Q: What is the target, and what is its binding site like?

A: It is a CARDB domain-containing protein from Haloarcula, possibly just one domain. The site spans beta strands and neighbouring loops, mixing aromatic, polar and acidic side chains. Every structure and outcome here is a computational prediction, untested in the laboratory.

Q: The target sequence is MQLTNTGSTTQEFEFTVTVDRETVYEETHTVAADEDGATVELDDALPDRQGTITIATTIAGTDISEETTFDDDNCYDVIVEYTGDNVVHWQSGSSDCDAFQ

The starting 82-residue minibinder is SRRRRILRILEPLLRNLAKEFGVSPEVFDEMLEHVEEVASEIAELAKKDPEAWKYATFEFVVDGFTVIIRVDGGRLLMRMRR

Co-folded model of the target and the binder:
């Protein structure tokens, strides 16, 4: 799970993970726009359990937000990207489940 | 086949996105045809240029929904927007 800033200014990513309406991860992460800090890895943010999983990202101090819901047992990963004027969630088949080869 | 392995990764992503965006079964079937074509294109690119396929981007529009598929370091990523 990854938070990425491809915009031009450092942002605070307010990030939450909810399973069946129970919040299981809630942290604010500073993600710089420069080369050294533009990506933050989150190793434990995605739950390893069944249920409806909702991932929500809000850029602090703005009305920019995104929400994604997973409600099956497939293995997913998410990359969160701030583009400079929006936040987007990329869904991945996860490198931990099936590596493409 | 590589195409089939790619499709097996992409189809669940499309299904989850289609559910989230309220995509009808008919529109989903059309989107899936495009995803099958993308899987073929990725498989062909991987044969022709083993390094370049790792950074490819593909996009299509069905019923006003834009589906974007990206290969990033060998990972298959998908998103959808209206």
């Amino acid at each position: 799970m990854q938070l990425t800033n491809t915009g031009s200014t450092t942002q605070e990513f307010e990030f939450t993970v909810t399973v069946d309406r129970e919040t299981v991860y809630e942290e604010t992460h500073t993600v710089a726009a420069d080369e050294d800090g533009a990506t933050v890895e989150l190793d434990d943010a995605l739950p390893d359990r069944q249920g409806t999983i909702t991932i929500a990202t809000t850029i602090a101090g703005t009305d920019i937000s995104e929400e994604t819901t997973f409600d099956d047992d497939n293995c997913y990963d998410v990359i969160v990207e701030y583009t400079g004027d929006n936040v987007v969630h990329w869904q991945s088949g996860s490198s931990d489940c099936d590596a493409f080869q | 086949s590589r195409r089939r392995r790619i499709l097996r990764i992409l189809e669940p992503l499309l299904r989850n996105l289609a559910k989230e965006f309220g995509v009808s079964p008919e529109v989903f079937d059309e989107m899936l045809e495009h995803v099958e074509e993308v899987a073929s294109e990725i498989a062909e690119l991987a044969k022709k240029d083993p390094e370049a396929w790792k950074y490819a981007t593909f996009e299509f529009v069905v019923d006003g929904f834009t589906v974007i598929i990206r290969v990033d370091g060998g990972r298959l990523l998908m998103r959808m927007r209206r």

How do they meet?

A: The binder's first helix lies along target Tyr76, Gln91 and Phe100. Its second and third strands cover target Trp90, and binder Met78 pairs backbone to backbone with target Gln91. This design is the initial running best, and all mutations are in the binder.

Q: Is p.Arg5Tyr/p.Ile6Thr/p.Asn16Asp/p.Glu20Ala likely to hurt the interaction?

A: Yes, it is predicted to hurt badly. Arg5 and Ile6 originally hold the target's tail, and Asn16 hydrogen-bonds to target Thr69 and Gln91. The variant has no reliable placement. Aspartate lacks asparagine's side-chain hydrogen-bond donor, which may contribute.

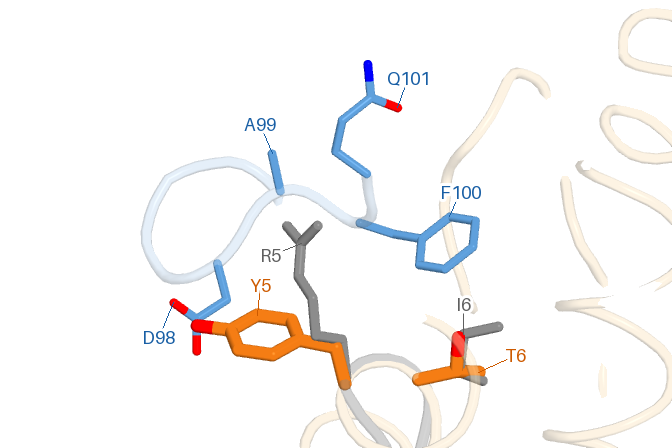
p.Arg5Tyr/p.Ile6Thr overlaid on the earlier pose near target Phe100 and Gln101, with old side chains gray, new ones orange and target residues blue. Throughout, dashed lines are the polar contacts of just the one model drawn; the text goes by what most predictions agree on, which may be fewer bonds.

Q: Does p.Ile6Thr/p.Asn16Arg/p.Leu17Tyr/p.Arg70Tyr lose or gain affinity?

A: Neither, in the prediction, although the binder docks differently. Arg16 moves to target Phe100, Tyr17 hydrogen-bonds to target Ser94 and Asp96, and positions 6 and 70 disengage. New contacts may offset lost ones.

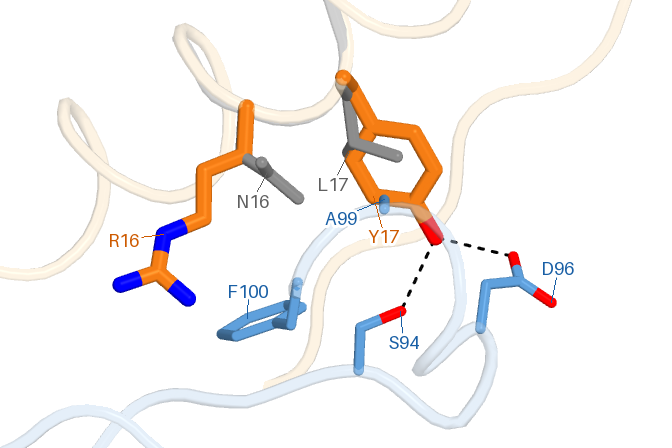
p.Asn16Arg/p.Leu17Tyr near target Ser94, Asp96 and Phe100, with the old binder overlaid on the new pose.

Q: True or false: p.Ile6Val/p.Trp53Val would outperform the running best.

A: False, they are predicted to tie. Both smaller side chains let go of target Phe100, suggesting those hydrophobic contacts contribute little.

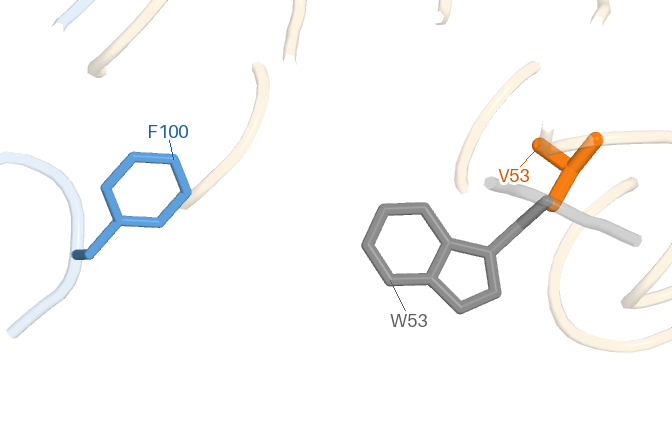
p.Trp53Val beside target Phe100.

Q: Does p.Leu13Ile/p.Glu20Gln/p.Glu37Asp/p.Ala56Val weaken or strengthen the association?

A: It strengthens the modelled association and becomes the running best. Ile13 keeps leucine's contacts with target Tyr76, Gln91 and Ser92. Where Glu20 only grazed the target, Gln20 rests against its Thr68 and hydrogen-bonds to its Glu67 backbone, plausibly helped by an amide that can donate. Binder Arg75 also reaches target Ile79, while positions 37 and 56 stay off the interface.

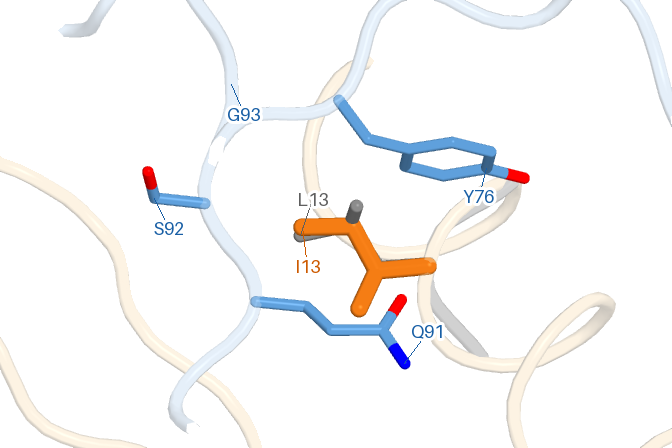
p.Leu13Ile among target Tyr76, Gln91 and Ser92.

Q: Is p.Ile13Leu/p.Glu33Arg likely to hurt?

A: No, predicted binding stays about the same. Leucine meets the same target residues as isoleucine, and position 33 meets none. Binder Arg75 leaves target Ile79 at little apparent cost.

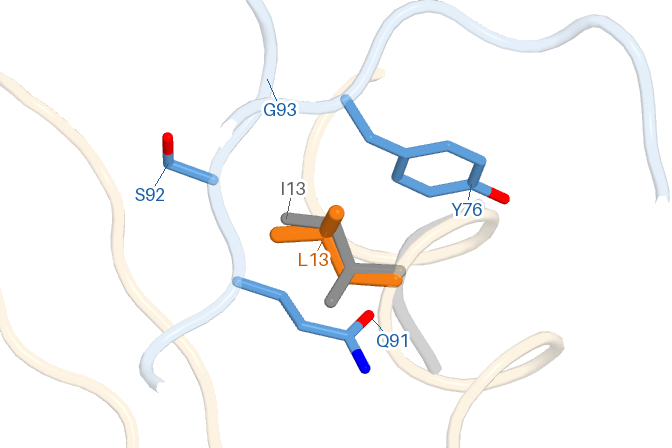
p.Ile13Leu among target Tyr76, Gln91 and Ser92.

Q: Does p.Ile9Val/p.Gln20Asp lose or gain affinity?

A: Neither is predicted. Val9, in the first helix, gives up target Ala99 and Phe100. Asp20 shifts the hydrogen bond from the target's Glu67 backbone to that of Thr69. The changes may be neutral or may cancel.

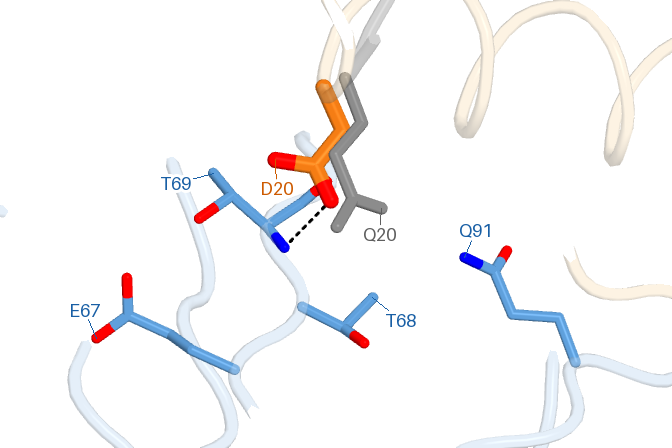
p.Gln20Asp beside target Glu67, Thr68 and Thr69.

Q: True or false: p.Pro12Leu/p.Asn16Leu/p.Trp53Tyr/p.Arg70Met would outperform the running best.

A: False, it is predicted to bind far worse, with no dependable docking. Leu16 cannot reproduce Asn16's hydrogen bond to target Gln91, nor Met70 the salt bridge from Arg70 to target Glu81. Either loss could matter, as could disturbing Pro12 beside target Tyr76.

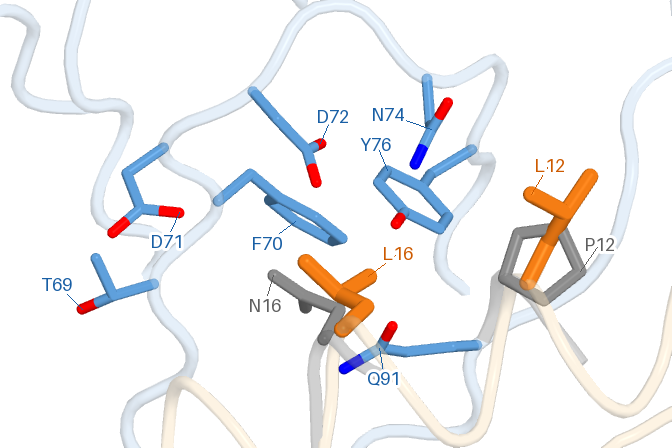
p.Pro12Leu/p.Asn16Leu overlaid on the earlier pose near target Phe70, Tyr76 and Gln91.

Q: Does p.Asn16Arg/p.Leu17Met/p.Gln20Glu/p.Leu77Ile weaken or strengthen the association?

A: It greatly weakens the predicted association, leaving the placement uncertain. In the running best, Asn16 and Leu17 meet target Gln91, and Leu77 sits against target Ile79, Trp90 and Ser92. Long arginine or beta-branched isoleucine may fit these spaces poorly.

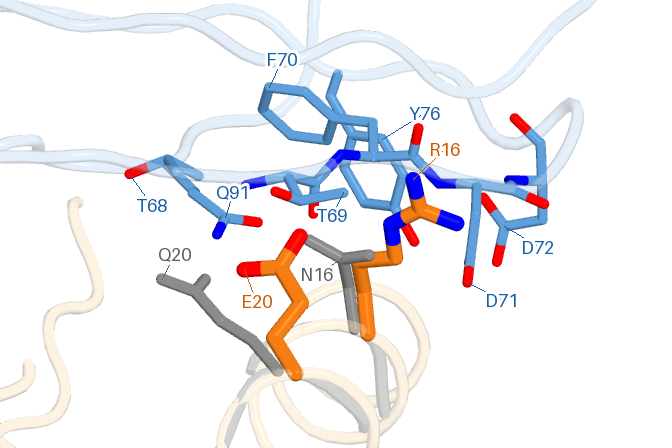
p.Asn16Arg/p.Gln20Glu overlaid on the earlier pose near target Thr68, Tyr76 and Gln91.

Q: Is p.Ile6Val/p.Leu17Ala/p.Arg75Glu/p.Met78Gln likely to hurt?

A: Yes, predicted binding drops. The binder shifts, and Glu75 lands on target Val88 and Trp90. Positions 6 and 17 disengage, and position 78 loses its backbone pairing with target Gln91. Reversing a positive charge may be unfavourable on this acidic target.

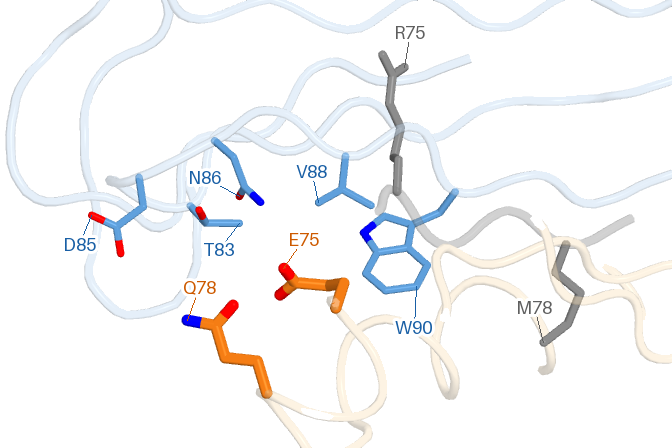
p.Arg75Glu/p.Met78Gln near target Val88 and Trp90, with the old binder overlaid on the new pose.

Q: Does p.Arg2Met/p.Lys19Glu/p.Arg70Leu/p.Leu76Ser lose or gain affinity?

A: It loses predicted affinity. In a changed pose, Ser76 pairs with the backbone of target His89 and Gln91, suggesting a slipped strand. Positions 2, 19 and 70 lose their partners, and target Asp71, formerly beside Lys19, would be expected to repel glutamate.

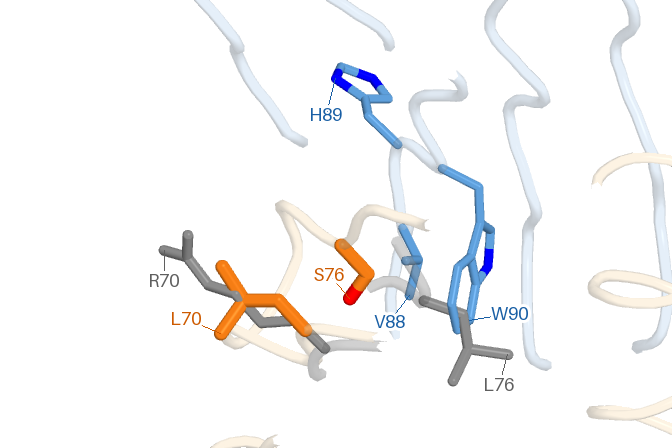
p.Arg70Leu/p.Leu76Ser near target Val88, His89 and Trp90, with the old binder overlaid on the new pose.

Q: True or false: p.Gln20Glu/p.Arg79His would outperform the running best.

A: False, a tie is predicted. Glu20 stays against target Thr68 without the backbone hydrogen bond, and His79, in the third strand, covers target Val88 and Trp90 as arginine does.

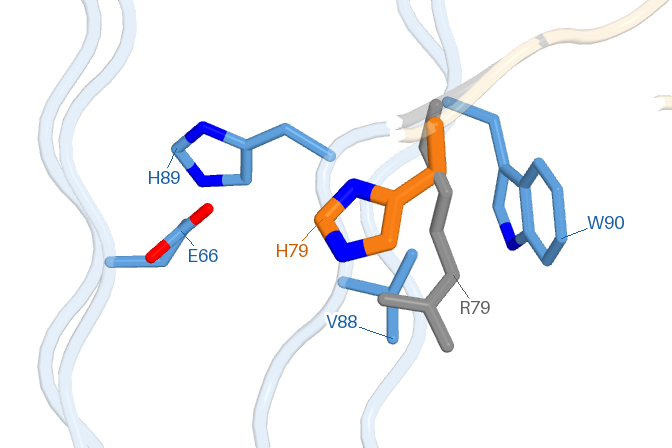
p.Arg79His beside target Val88 and Trp90.

Q: Does p.Lys19Arg/p.Gln20Asp/p.Val61Thr/p.Arg79Ala weaken or strengthen the association?

A: It greatly strengthens the predicted association and becomes the running best. Lys19 merely touched target Asp71, whereas Arg19 forms a salt bridge with it and hydrogen-bonds to the target's Thr69 backbone, as arginine's multiple donors allow. Asp20 bonds to that backbone too, and binder Asn16 gains a hydrogen bond to target Tyr76. Ala79 retains target Trp90, and Thr61 makes no contact. Since Asp20 also appears in an earlier tie, the gain probably involves the other mutations.

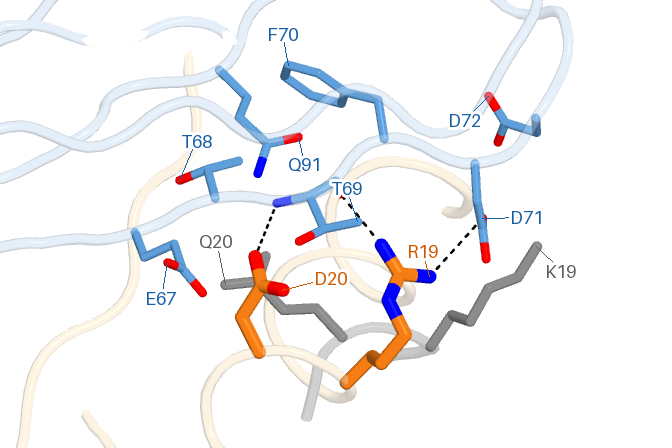
p.Lys19Arg/p.Gln20Asp beside target Thr68, Thr69 and Asp71.

Q: Is p.Phe21Asn/p.Ala79His likely to hurt?

A: Yes, it hurts in the prediction. His79 adds contact with target Val88, but Asn21 loses phenylalanine's light touch on target Glu66, and binder Asp20 slips off target Thr68. Removing the aromatic ring may unsettle this end of the helix.

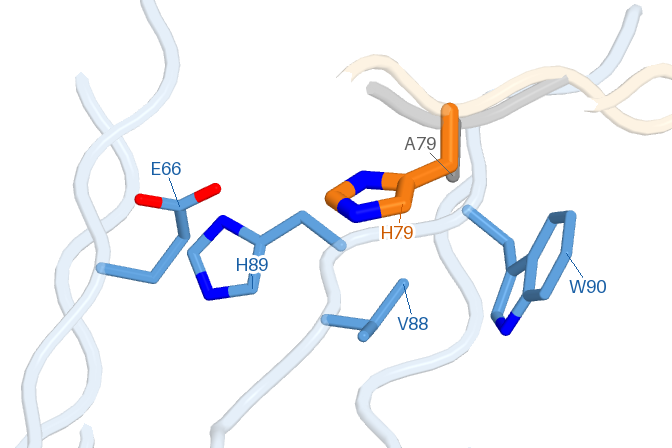
p.Ala79His beside target Val88 and Trp90.

Q: Does p.Pro12Thr/p.Asn16Ile/p.Leu76Asp/p.Leu77Ile lose or gain affinity?

A: It loses much of its predicted affinity and docks differently. Nonpolar Ile16 cannot keep the hydrogen bonds to target Tyr76 and Gln91. Asp76 takes up backbone pairing with the target, while Ile77 leaves target Trp90 for Ala99, so both helix and strand are displaced.

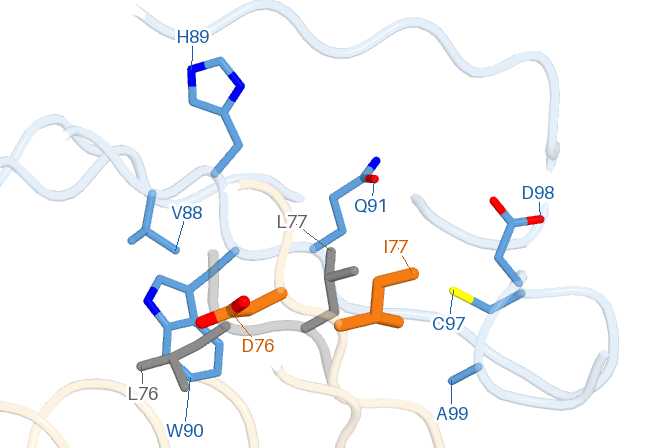
p.Leu76Asp/p.Leu77Ile near target Trp90, Gln91 and Ala99, with the old binder overlaid on the new pose.

Q: True or false: p.Asp20Leu/p.Phe21Tyr/p.Ile68Tyr/p.Leu76Met would outperform the running best.

A: False, it is predicted to fall far behind. Leu20 cannot replace aspartate's bond to target Thr69, and binder Asn16 and Arg19 lose hydrogen bonds too. Tyr68 keeps target Trp90 and Met76 reaches target Phe100, apparently without compensating for the disrupted polar network.

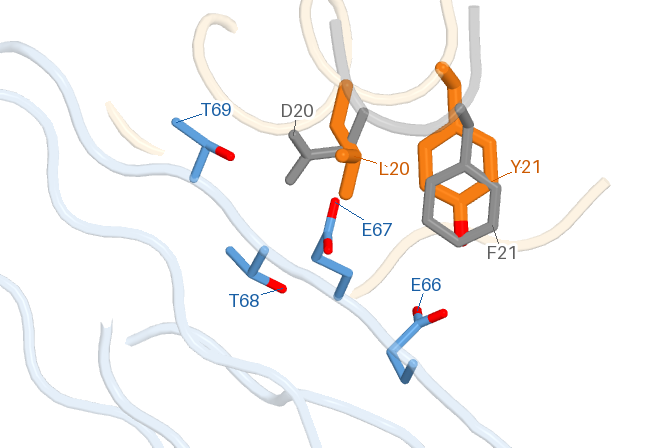
p.Asp20Leu/p.Phe21Tyr beside target Glu66, Thr68 and Thr69.

Q: Does p.Ile13Leu/p.Leu17Ile/p.Asp20Asn/p.Ile68Leu weaken or strengthen the association?

A: It sharply weakens the modelled association. Leu13, Asn20 and Leu68 preserve their predecessors' contacts, and Ile17 leans more firmly on target Gln91. Binder Asn16 loses its hydrogen bond to target Tyr76, but the contacts hardly explain so large a drop.

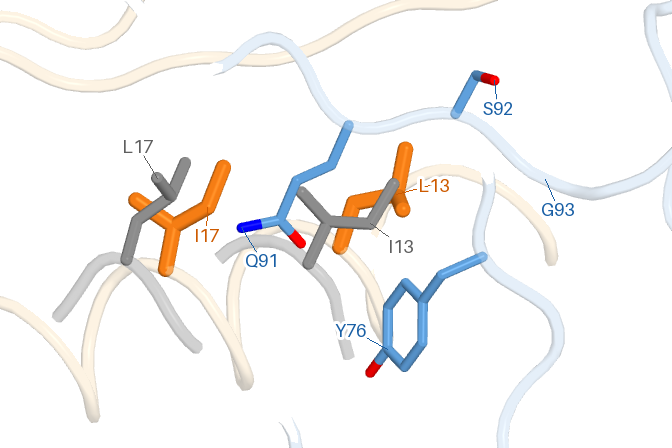
p.Ile13Leu/p.Leu17Ile near target Tyr76, Gln91 and Ser92.

Q: Is p.Lys48Arg/p.Arg70Val likely to hurt?

A: No, it is predicted to help, and becomes the running best. Val70 rests on target Trp90 as arginine did, and Arg48 in the second helix is off the interface. Valine suits a strand and a nonpolar neighbour, but the contacts leave the gain unexplained: binder Ile13 even loses target Tyr76, and binder Arg75 its salt bridge to target Asp77.

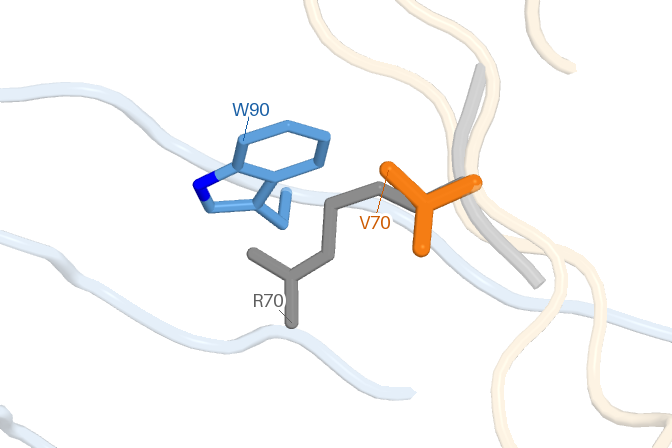
p.Arg70Val beside target Trp90.

Q: Does p.Ile9Tyr/p.Met78His lose or gain affinity?

A: Predicted affinity falls steeply, and no trustworthy arrangement emerges. Ile9 only brushes target Gly93, so tyrosine may crowd that spot. Alternatively, histidine may disturb the strand where Met78 pairs with target Gln91.

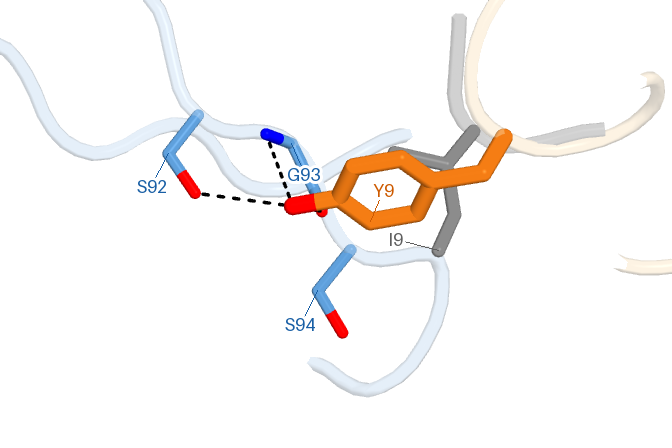
p.Ile9Tyr near target Ser92, Gly93 and Ser94.

Q: True or false: p.Arg19Lys/p.Asp20Glu/p.Ile69Val/p.Leu76Pro would outperform the running best.

A: False, it is predicted to underperform. Lys19 keeps the salt bridge to target Asp71, but positions 19 and 20 both lose the target's Thr69 backbone. The longer Glu20 bonds to target Thr68 yet approaches the like-charged target Glu66. Val69 makes no contact, and Pro76 may distort its strand.

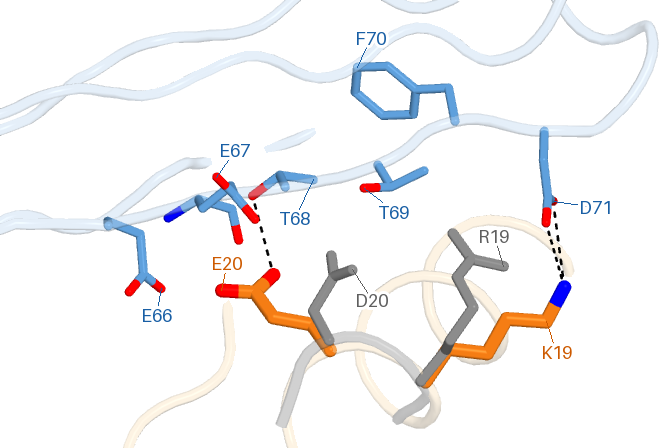
p.Arg19Lys/p.Asp20Glu near target Glu66, Thr69 and Asp71.

Q: Which design is best overall?

A: The one carrying p.Leu13Ile/p.Lys19Arg/p.Glu20Asp/p.Glu37Asp/p.Lys48Arg/p.Ala56Val/p.Val61Thr/p.Arg70Val/p.Arg79Ala. It has a confidently modelled interface and is predicted to bind far better than the start.

Its sequence is SRRRRILRILEPILRNLARDFGVSPEVFDEMLEHVEDVASEIAELAKRDPEAWKYVTFEFTVDGFTVIIVVDGGRLLMAMRR

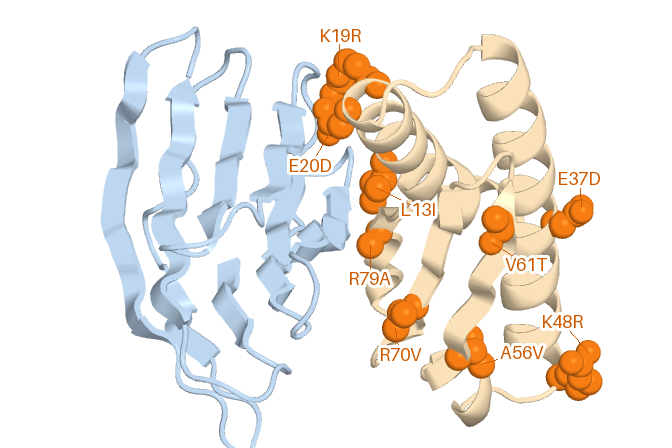
The final complex, with the target pale blue, the binder pale orange and side chains that differ from the start as orange spheres.

Q: What does this target want from a binder?

A: The predictions favour a polar helix face beside a nonpolar strand patch, although the mutations come in groups, so individual preferences are inferences. On the helix, they favour the small amide Asn16 for target Tyr76 and Gln91, positive Arg19 for target Asp71 and the Thr69 backbone, and short, acidic Asp20 for target Thr68 and Thr69. Binder Ile13 and Phe21 flank this network.

On the strands, they favour aliphatic Ile68, Val70, Leu77 and Ala79 around target Trp90, with binder Arg75 against target Ser92 and binder Met78 pairing with target Gln91. Contact with target Phe100 appears dispensable.

They discourage nonpolar replacements at binder positions 16 and 20, negative charge at 19 or 75, and changes at 76 to 78, which repeatedly accompany a shifted or uncertain pose.